The target was a DUF2190 domain-containing protein from unclassified Caudoviricetes.

Target sequence: MSYFEENVDPISEIVGFDASSDAAIPGANRFVTLGSGGVTLTGANAAPYGVLTGNFEQGEAGRIARGGIVPVVVGAGGVTKGSAVHVGANGVAVNGGTKAVGIAVLAGNVGDVVPVRLAIPAS

Starting minibinder sequence: MSVREEFEMVMAKMMRGKPPEIQRVSREAFRAGSVKSPAFKELRRNMKRNEPGMWRAIDQNYGL

Predicted complex (target, then binder):
Amino acid sequence: MSYFEENVDPISEIVGFDASSDAAIPGANRFVTLGSGGVTLTGANAAPYGVLTGNFEQGEAGRIARGGIVPVVVGAGGVTKGSAVHVGANGVAVNGGTKAVGIAVLAGNVGDVVPVRLAIPAS
Amino acid sequence: MSVREEFEMVMAKMMRGKPPEIQRVSREAFRAGSVKSPAFKELRRNMKRNEPGMWRAIDQNYGL
């Protein structure tokens, strides 16, 4: 049996970084928010634009997933398989929060990287 | 979806954006259907070294 439907990434966007400030370049697999100078890590309970899917250099166009199943770094409190995922500090996936952004496909503890099926609200 | 199908889908999603060689090795490991295969052992070694957080989640959920 082949798993075929995942060759379509319906919402991926290349967004250039501009780390002209002293802000650190976001690491892969974290929720990010669009800013005037590029992307930054999404804060706890803030609305993300999407998930950064790789490590990129300053000034390089980054690939950001806005949907589908993508790996996300897990924060304090972990995530539970099948449960709502929220954004924790520094753009991580956590169980607790006020703005659900997806569903954890697998369970994970802080520091793990788990697949999350994204469902990012417009606001 | 069977456990094997879920595992393969999860691995495919988790390997997206990784170097093509690692993606190929993961596909070969799944085609072999055995965690004892040489391809799977190579994948495990690579992931433990380079993707430890991802490996921990996979191992925890699938017992590898």

All structures and binding outcomes described here were computed rather than measured.

The first candidate, E6L+E8S, showed a large decrease in predicted affinity from the starting design. Binder E6, in helix 1, had formed a salt bridge with target K81, while binder E8 had no steady partner. Leucine could not have kept that charge pair, a plausible cost, but the candidate could not be placed reliably on the target and the two changes were not separated.

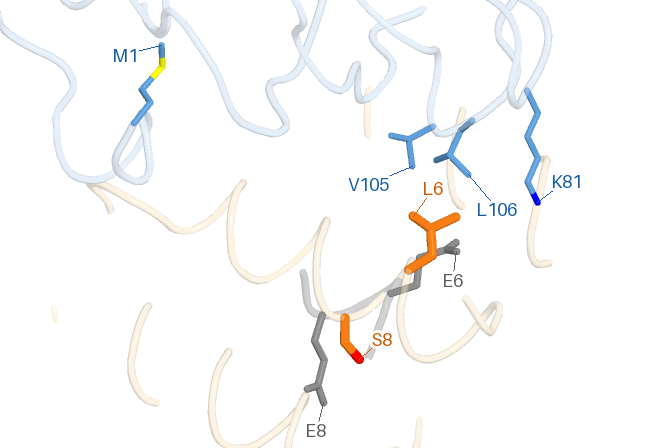
E6L+E8S is shown near target K81, V105 and L106, with old side chains in gray, new ones in orange and target residues in blue. In every panel, a dashed line is a polar contact in that particular model; the text follows the consensus of the predictions, so the two can differ.

With R56P+Q60M, predicted affinity fell sharply. In helix 4, binder R56 had made a salt bridge with target D112 and a hydrogen bond to the backbone of target G111, whereas binder Q60 only grazed the surface. No dependable binding mode emerged. Proline could supply neither of the arginine's interactions and may also have distorted the helix.

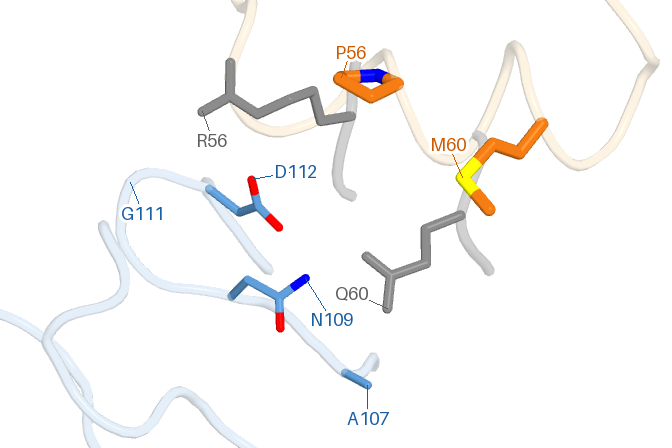
R56P+Q60M is overlaid on the earlier design's pose beside target A107, N109, G111 and D112.

R16Y+R56L also lowered predicted affinity greatly. Binder R16, in a loop, had paired with target D9, so this candidate removed two arginines that each met an aspartate. Its position on the target was uncertain, leaving the loss of complementary charge as a likely but unconfirmed cause.

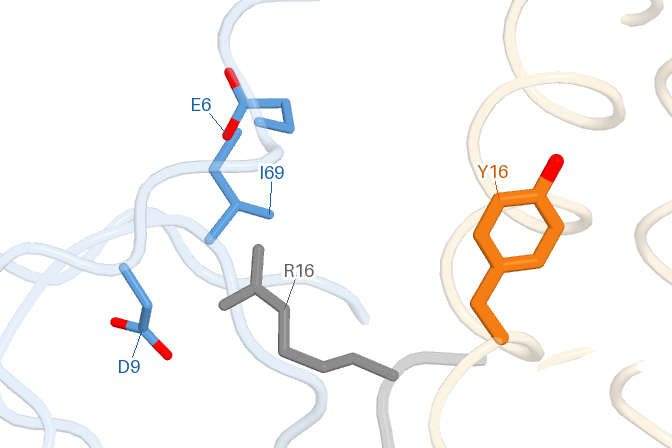
R16Y is superimposed on the earlier design's pose near target E6, D9 and I69.

The single change K13V increased predicted affinity, and this candidate became the current lead. The lysine in helix 1 had rested against target I69 alone, while valine reached I69, V70 and P71. A compact, uncharged side chain appeared to suit this nonpolar stretch of strand. Nearby, binder V10 gained target L106, binder M14 lost target V113, and binder R16 exchanged its salt bridge for a hydrogen bond to the backbone of target I69.

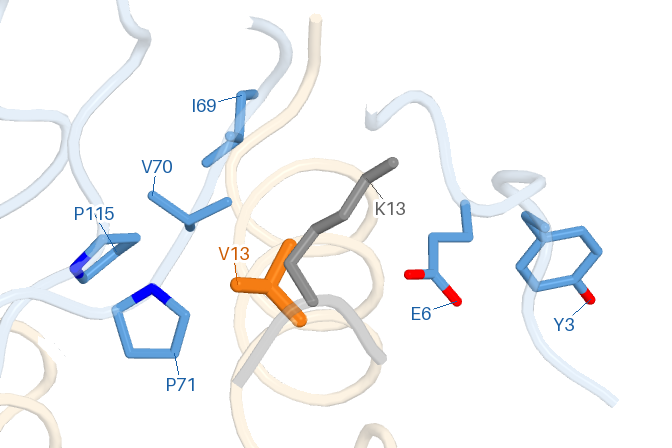
K13V is shown with target residues including I69, V70, P71 and P115.

Applied to that lead, V13F+M54Y caused a steep decrease in predicted affinity. Binder V13 and M54 had both touched target P71, with the methionine also lying against target V113. Two aromatic rings may have crowded this shared patch, although there was no trustworthy model of the complex to show it.

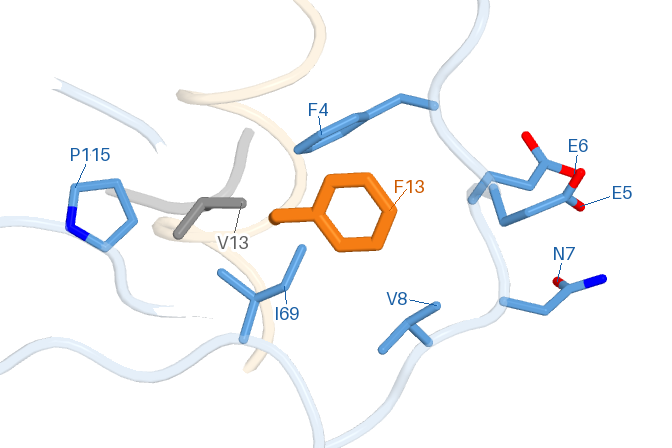
V13F appears among target residues including F4, V8, I69 and P115.

Predicted affinity dropped heavily for V10Y+Y62M. Binder V10 had sat against target L106 and P115, and binder Y62 had met the same leucine from helix 4. The bound arrangement became uncertain, so added bulk at one position could not be distinguished from the loss of a ring at the other.

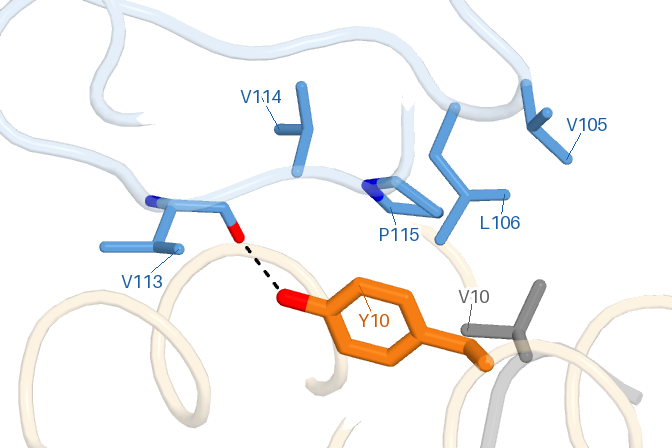
V10Y is drawn with target V105, L106, V113, V114 and P115.

F30M+Q60R brought a large increase in predicted affinity, and both changes were carried forward. In the previous lead, binder Q60 had hydrogen-bonded to target N109. Arginine lay against that residue and formed a salt bridge with target D112, joining binder R56 at the same carboxylate. Binder E8 also gained contact with target F4, and binder V13 and R16 with target V8. Position 30, in helix 2, had no steady contact before or after, which made the new charge pair the likelier explanation, though it was never tested alone.

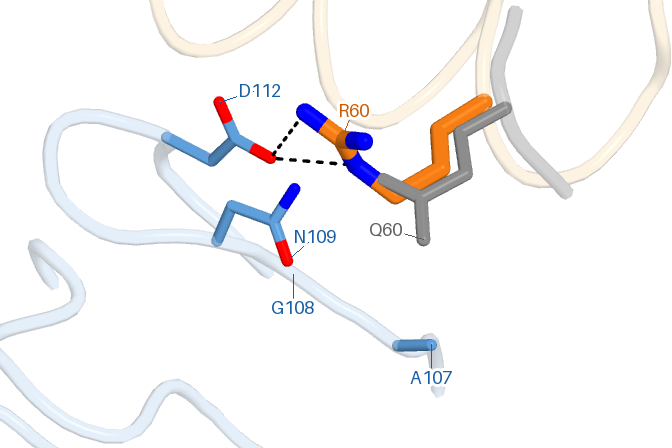
Q60R is shown beside target A107, G108, N109 and D112.

A57M decreased predicted affinity. The alanine in helix 4 had only skimmed the target, whereas methionine pressed against target L106, V113, V114 and P115. At the same time, binder V13 lost target V8 and P71, and binder N61 lost its packing against target A107. The longer side chain seemed to gain its contacts by unsettling the fit elsewhere.

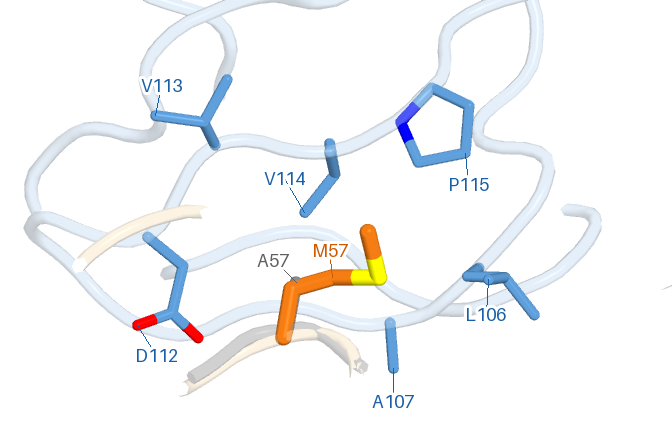
A57M is shown with target L106, A107 and D112 through P115.

For V13E+S26H, predicted affinity fell far below that of the current lead. Binder V13 had touched target V8, I69, V70 and P71, but glutamate kept only I69, and packing by binder E8, R16 and N61 also receded. Position 26, in helix 2, made no steady contact in either form. A carboxylate on a nonpolar patch was the more probable liability.

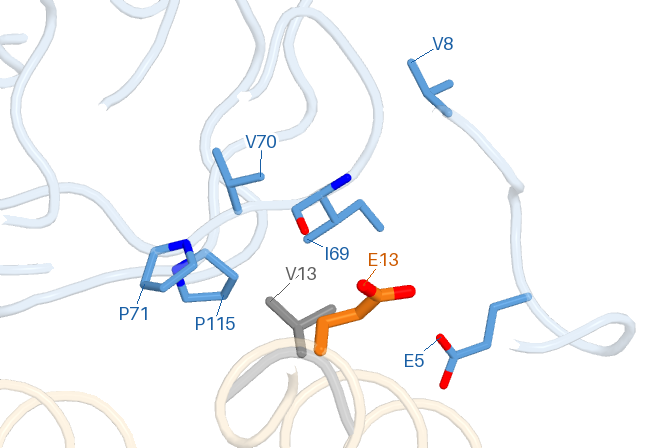
V13E is drawn near target V8, I69, V70 and P71.

G53N+N61I, both in helix 4, led to a marked decrease in predicted affinity. Asparagine at 53 kept the glycine's backbone hydrogen bond with target V113 and added contact with target G111 and D112. Isoleucine at 61 still touched target L106 but lost both the packing against target A107 and the hydrogen bond to its backbone. The missing amide may have mattered, as may the contacts lost with target F4 and V8.

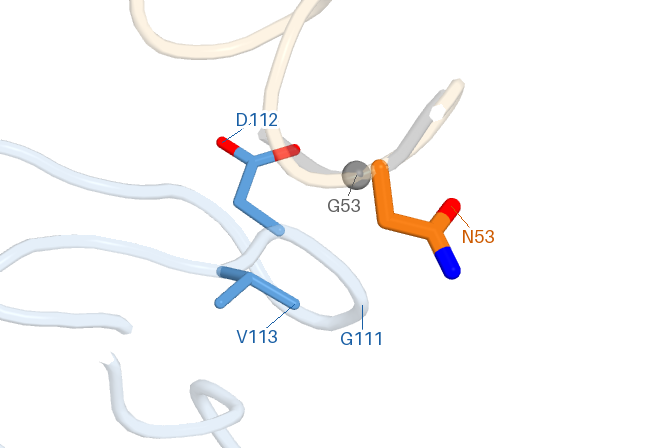
G53N appears alongside target G111, D112 and V113.

With F7M+N46W, predicted affinity rose, and the pair joined the current lead. Neither position 7 in helix 1 nor position 46 in helix 3 steadily touched the target before or after. Binder E8 lost target F4 and binder V13 lost target V8, so the contacts did not explain the gain.

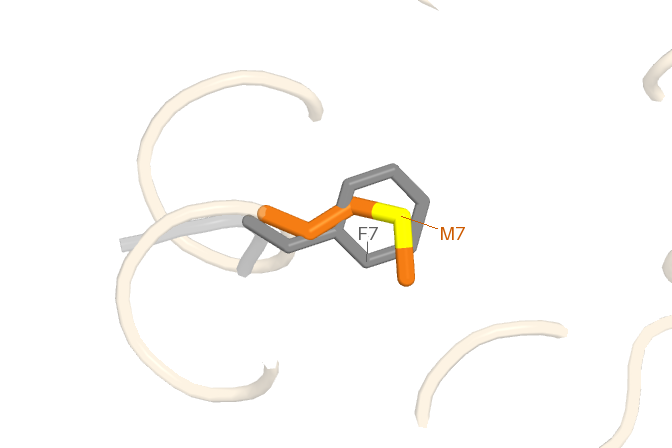
F7M is shown with no target residue near enough to be drawn.

E6Y alone cut predicted affinity sharply. Tyrosine lay against target K81 and V105 and hydrogen-bonded to the backbone of the latter, but the glutamate's salt bridge with K81 was gone. Together with the earlier candidate containing E6L, this suggested that the site favored a negative charge over extra packing.

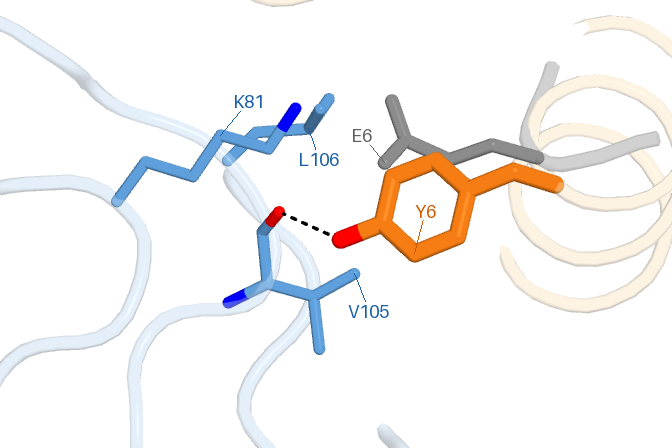
E6Y is drawn beside target K81, V105 and L106.

Y62F left predicted affinity essentially unchanged, and the current lead kept its tyrosine. Either ring rested on target L106, implying that the hydroxyl contributed little.

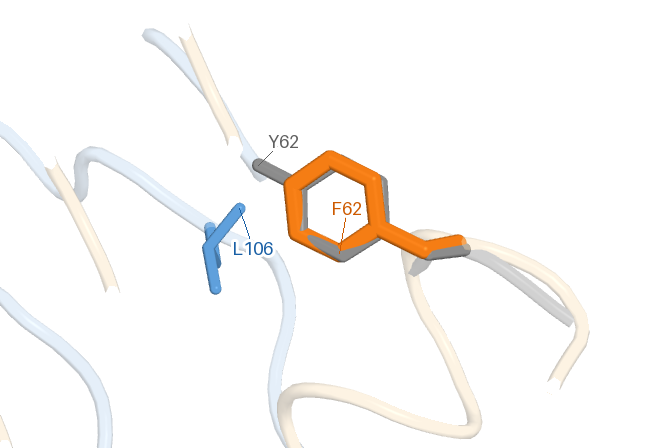
Y62F is shown next to target L106.

The candidate M54F+N61L lost much of the lead's predicted affinity. Binder M54 had covered target P71 and V113, while phenylalanine merely brushed V113. Leucine at 61 retained target L106 but gave up target A107 and its backbone hydrogen bond, and binder Y62 came away from the target's L106. Both aliphatic replacements of N61 thus lost the same bond, although each had a companion change that could have shared the blame.

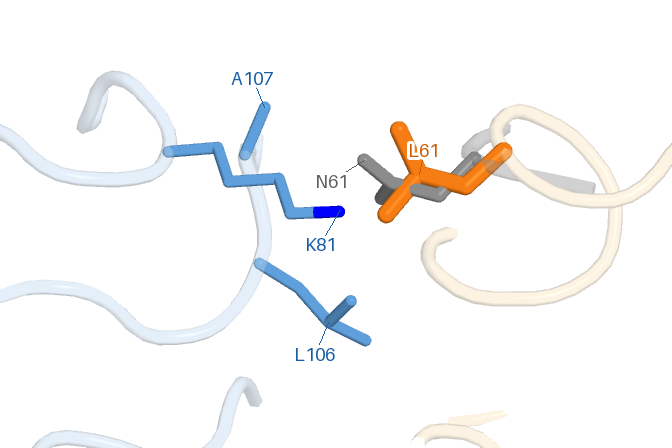
N61L appears with target K81, L106 and A107.

V13W+R16Y produced a large decrease in predicted affinity. Tryptophan kept target I69 and reached V8, V105 and P115, but left V70 and P71. Tyrosine at 16 kept target V8 and added P10. Meanwhile, binder M9 lost target I69 and binder V10 lost target P115, as though the larger rings had displaced their neighbors in helix 1.

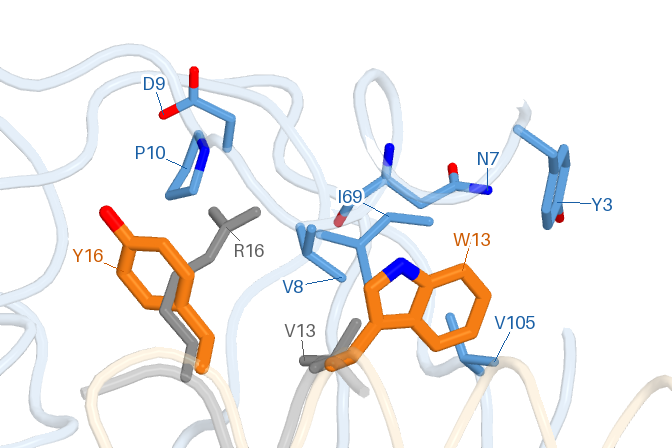
V13W+R16Y is shown among target residues including V8, D9, P10, I69 and V105.

Predicted affinity declined steeply with M9T+A57Y. Binder M9 had leaned on target I69, and binder A57 had lain close to target L106 and D112 through V114. No reliable complex was obtained. Crowding at 57 would have been consistent with A57M, though the shorter threonine may also have lost packing.

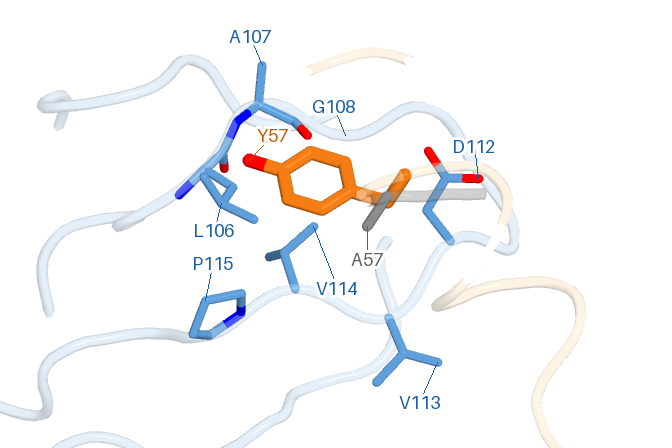
A57Y is laid over the earlier design's pose near target L106, A107 and D112 through P115.

M9Y+G53H strongly reduced predicted affinity. Tyrosine kept the methionine's contact with target I69 and added target F4. Histidine preserved the backbone hydrogen bond with target V113, lay against target D112 and V113, and bonded to the backbone of target G111. These added contacts did not account for the decrease, although both candidates that enlarged binder G53 fared badly.

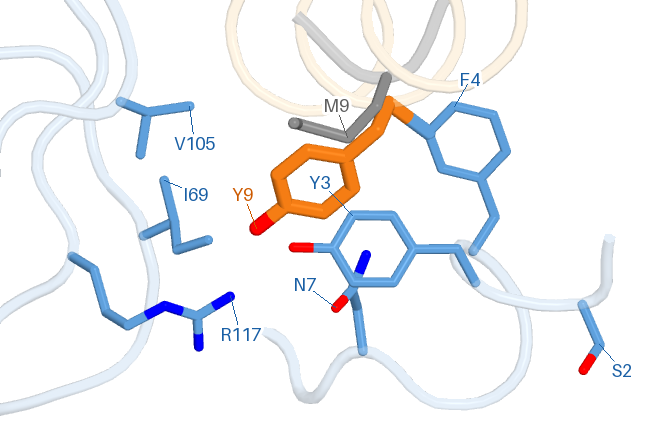
M9Y is drawn with target residues including Y3, F4, N7 and I69.

The best design overall carried F7M+K13V+F30M+N46W+Q60R. Its predicted affinity was far higher than that of the start, and its interface was modelled with confidence.

Final sequence: MSVREEMEMVMAVMMRGKPPEIQRVSREAMRAGSVKSPAFKELRRWMKRNEPGMWRAIDRNYGL

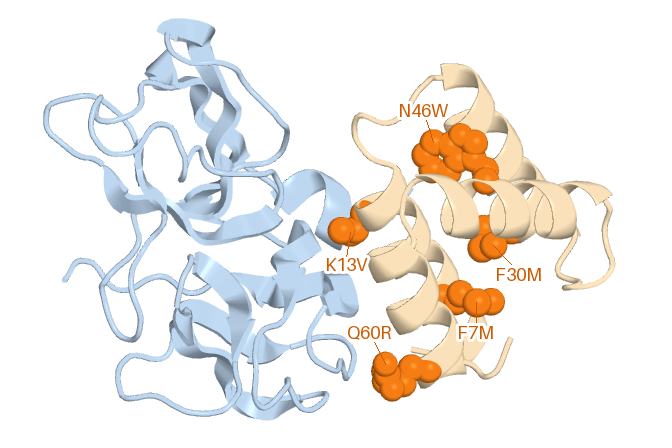
The whole final complex is shown with the target in pale blue, the binder in pale orange and the side chains that differ from the start as orange spheres.

The predictions favored a binder that covered the target's nonpolar surface with modestly sized side chains and matched the charges around it. On helix 1, that meant M9 against target I69, V10 against target L106 and P115, a compact valine at 13 against target I69 through P71, and an acidic residue at 6 facing target K81. On helix 4, it meant M54 against target P71 and V113, arginines at 56 and 60 paired with target D112, and either tyrosine or phenylalanine at 62 over target L106. Hydrogen bonds from binder G53 and N61 to the backbone of target V113 and A107, respectively, completed the preferred arrangement.

The predictions disfavored removing the charge at binder position 6 or enlarging A57. On the weaker evidence of paired changes, they also disfavored an aromatic or acidic residue at 13, aromatic rings at 10 or 54, a side chain at 53, and the loss of R56 or N61. Larger residues often touched more of the target while lowering predicted affinity, so added contact alone was a poor guide to fit.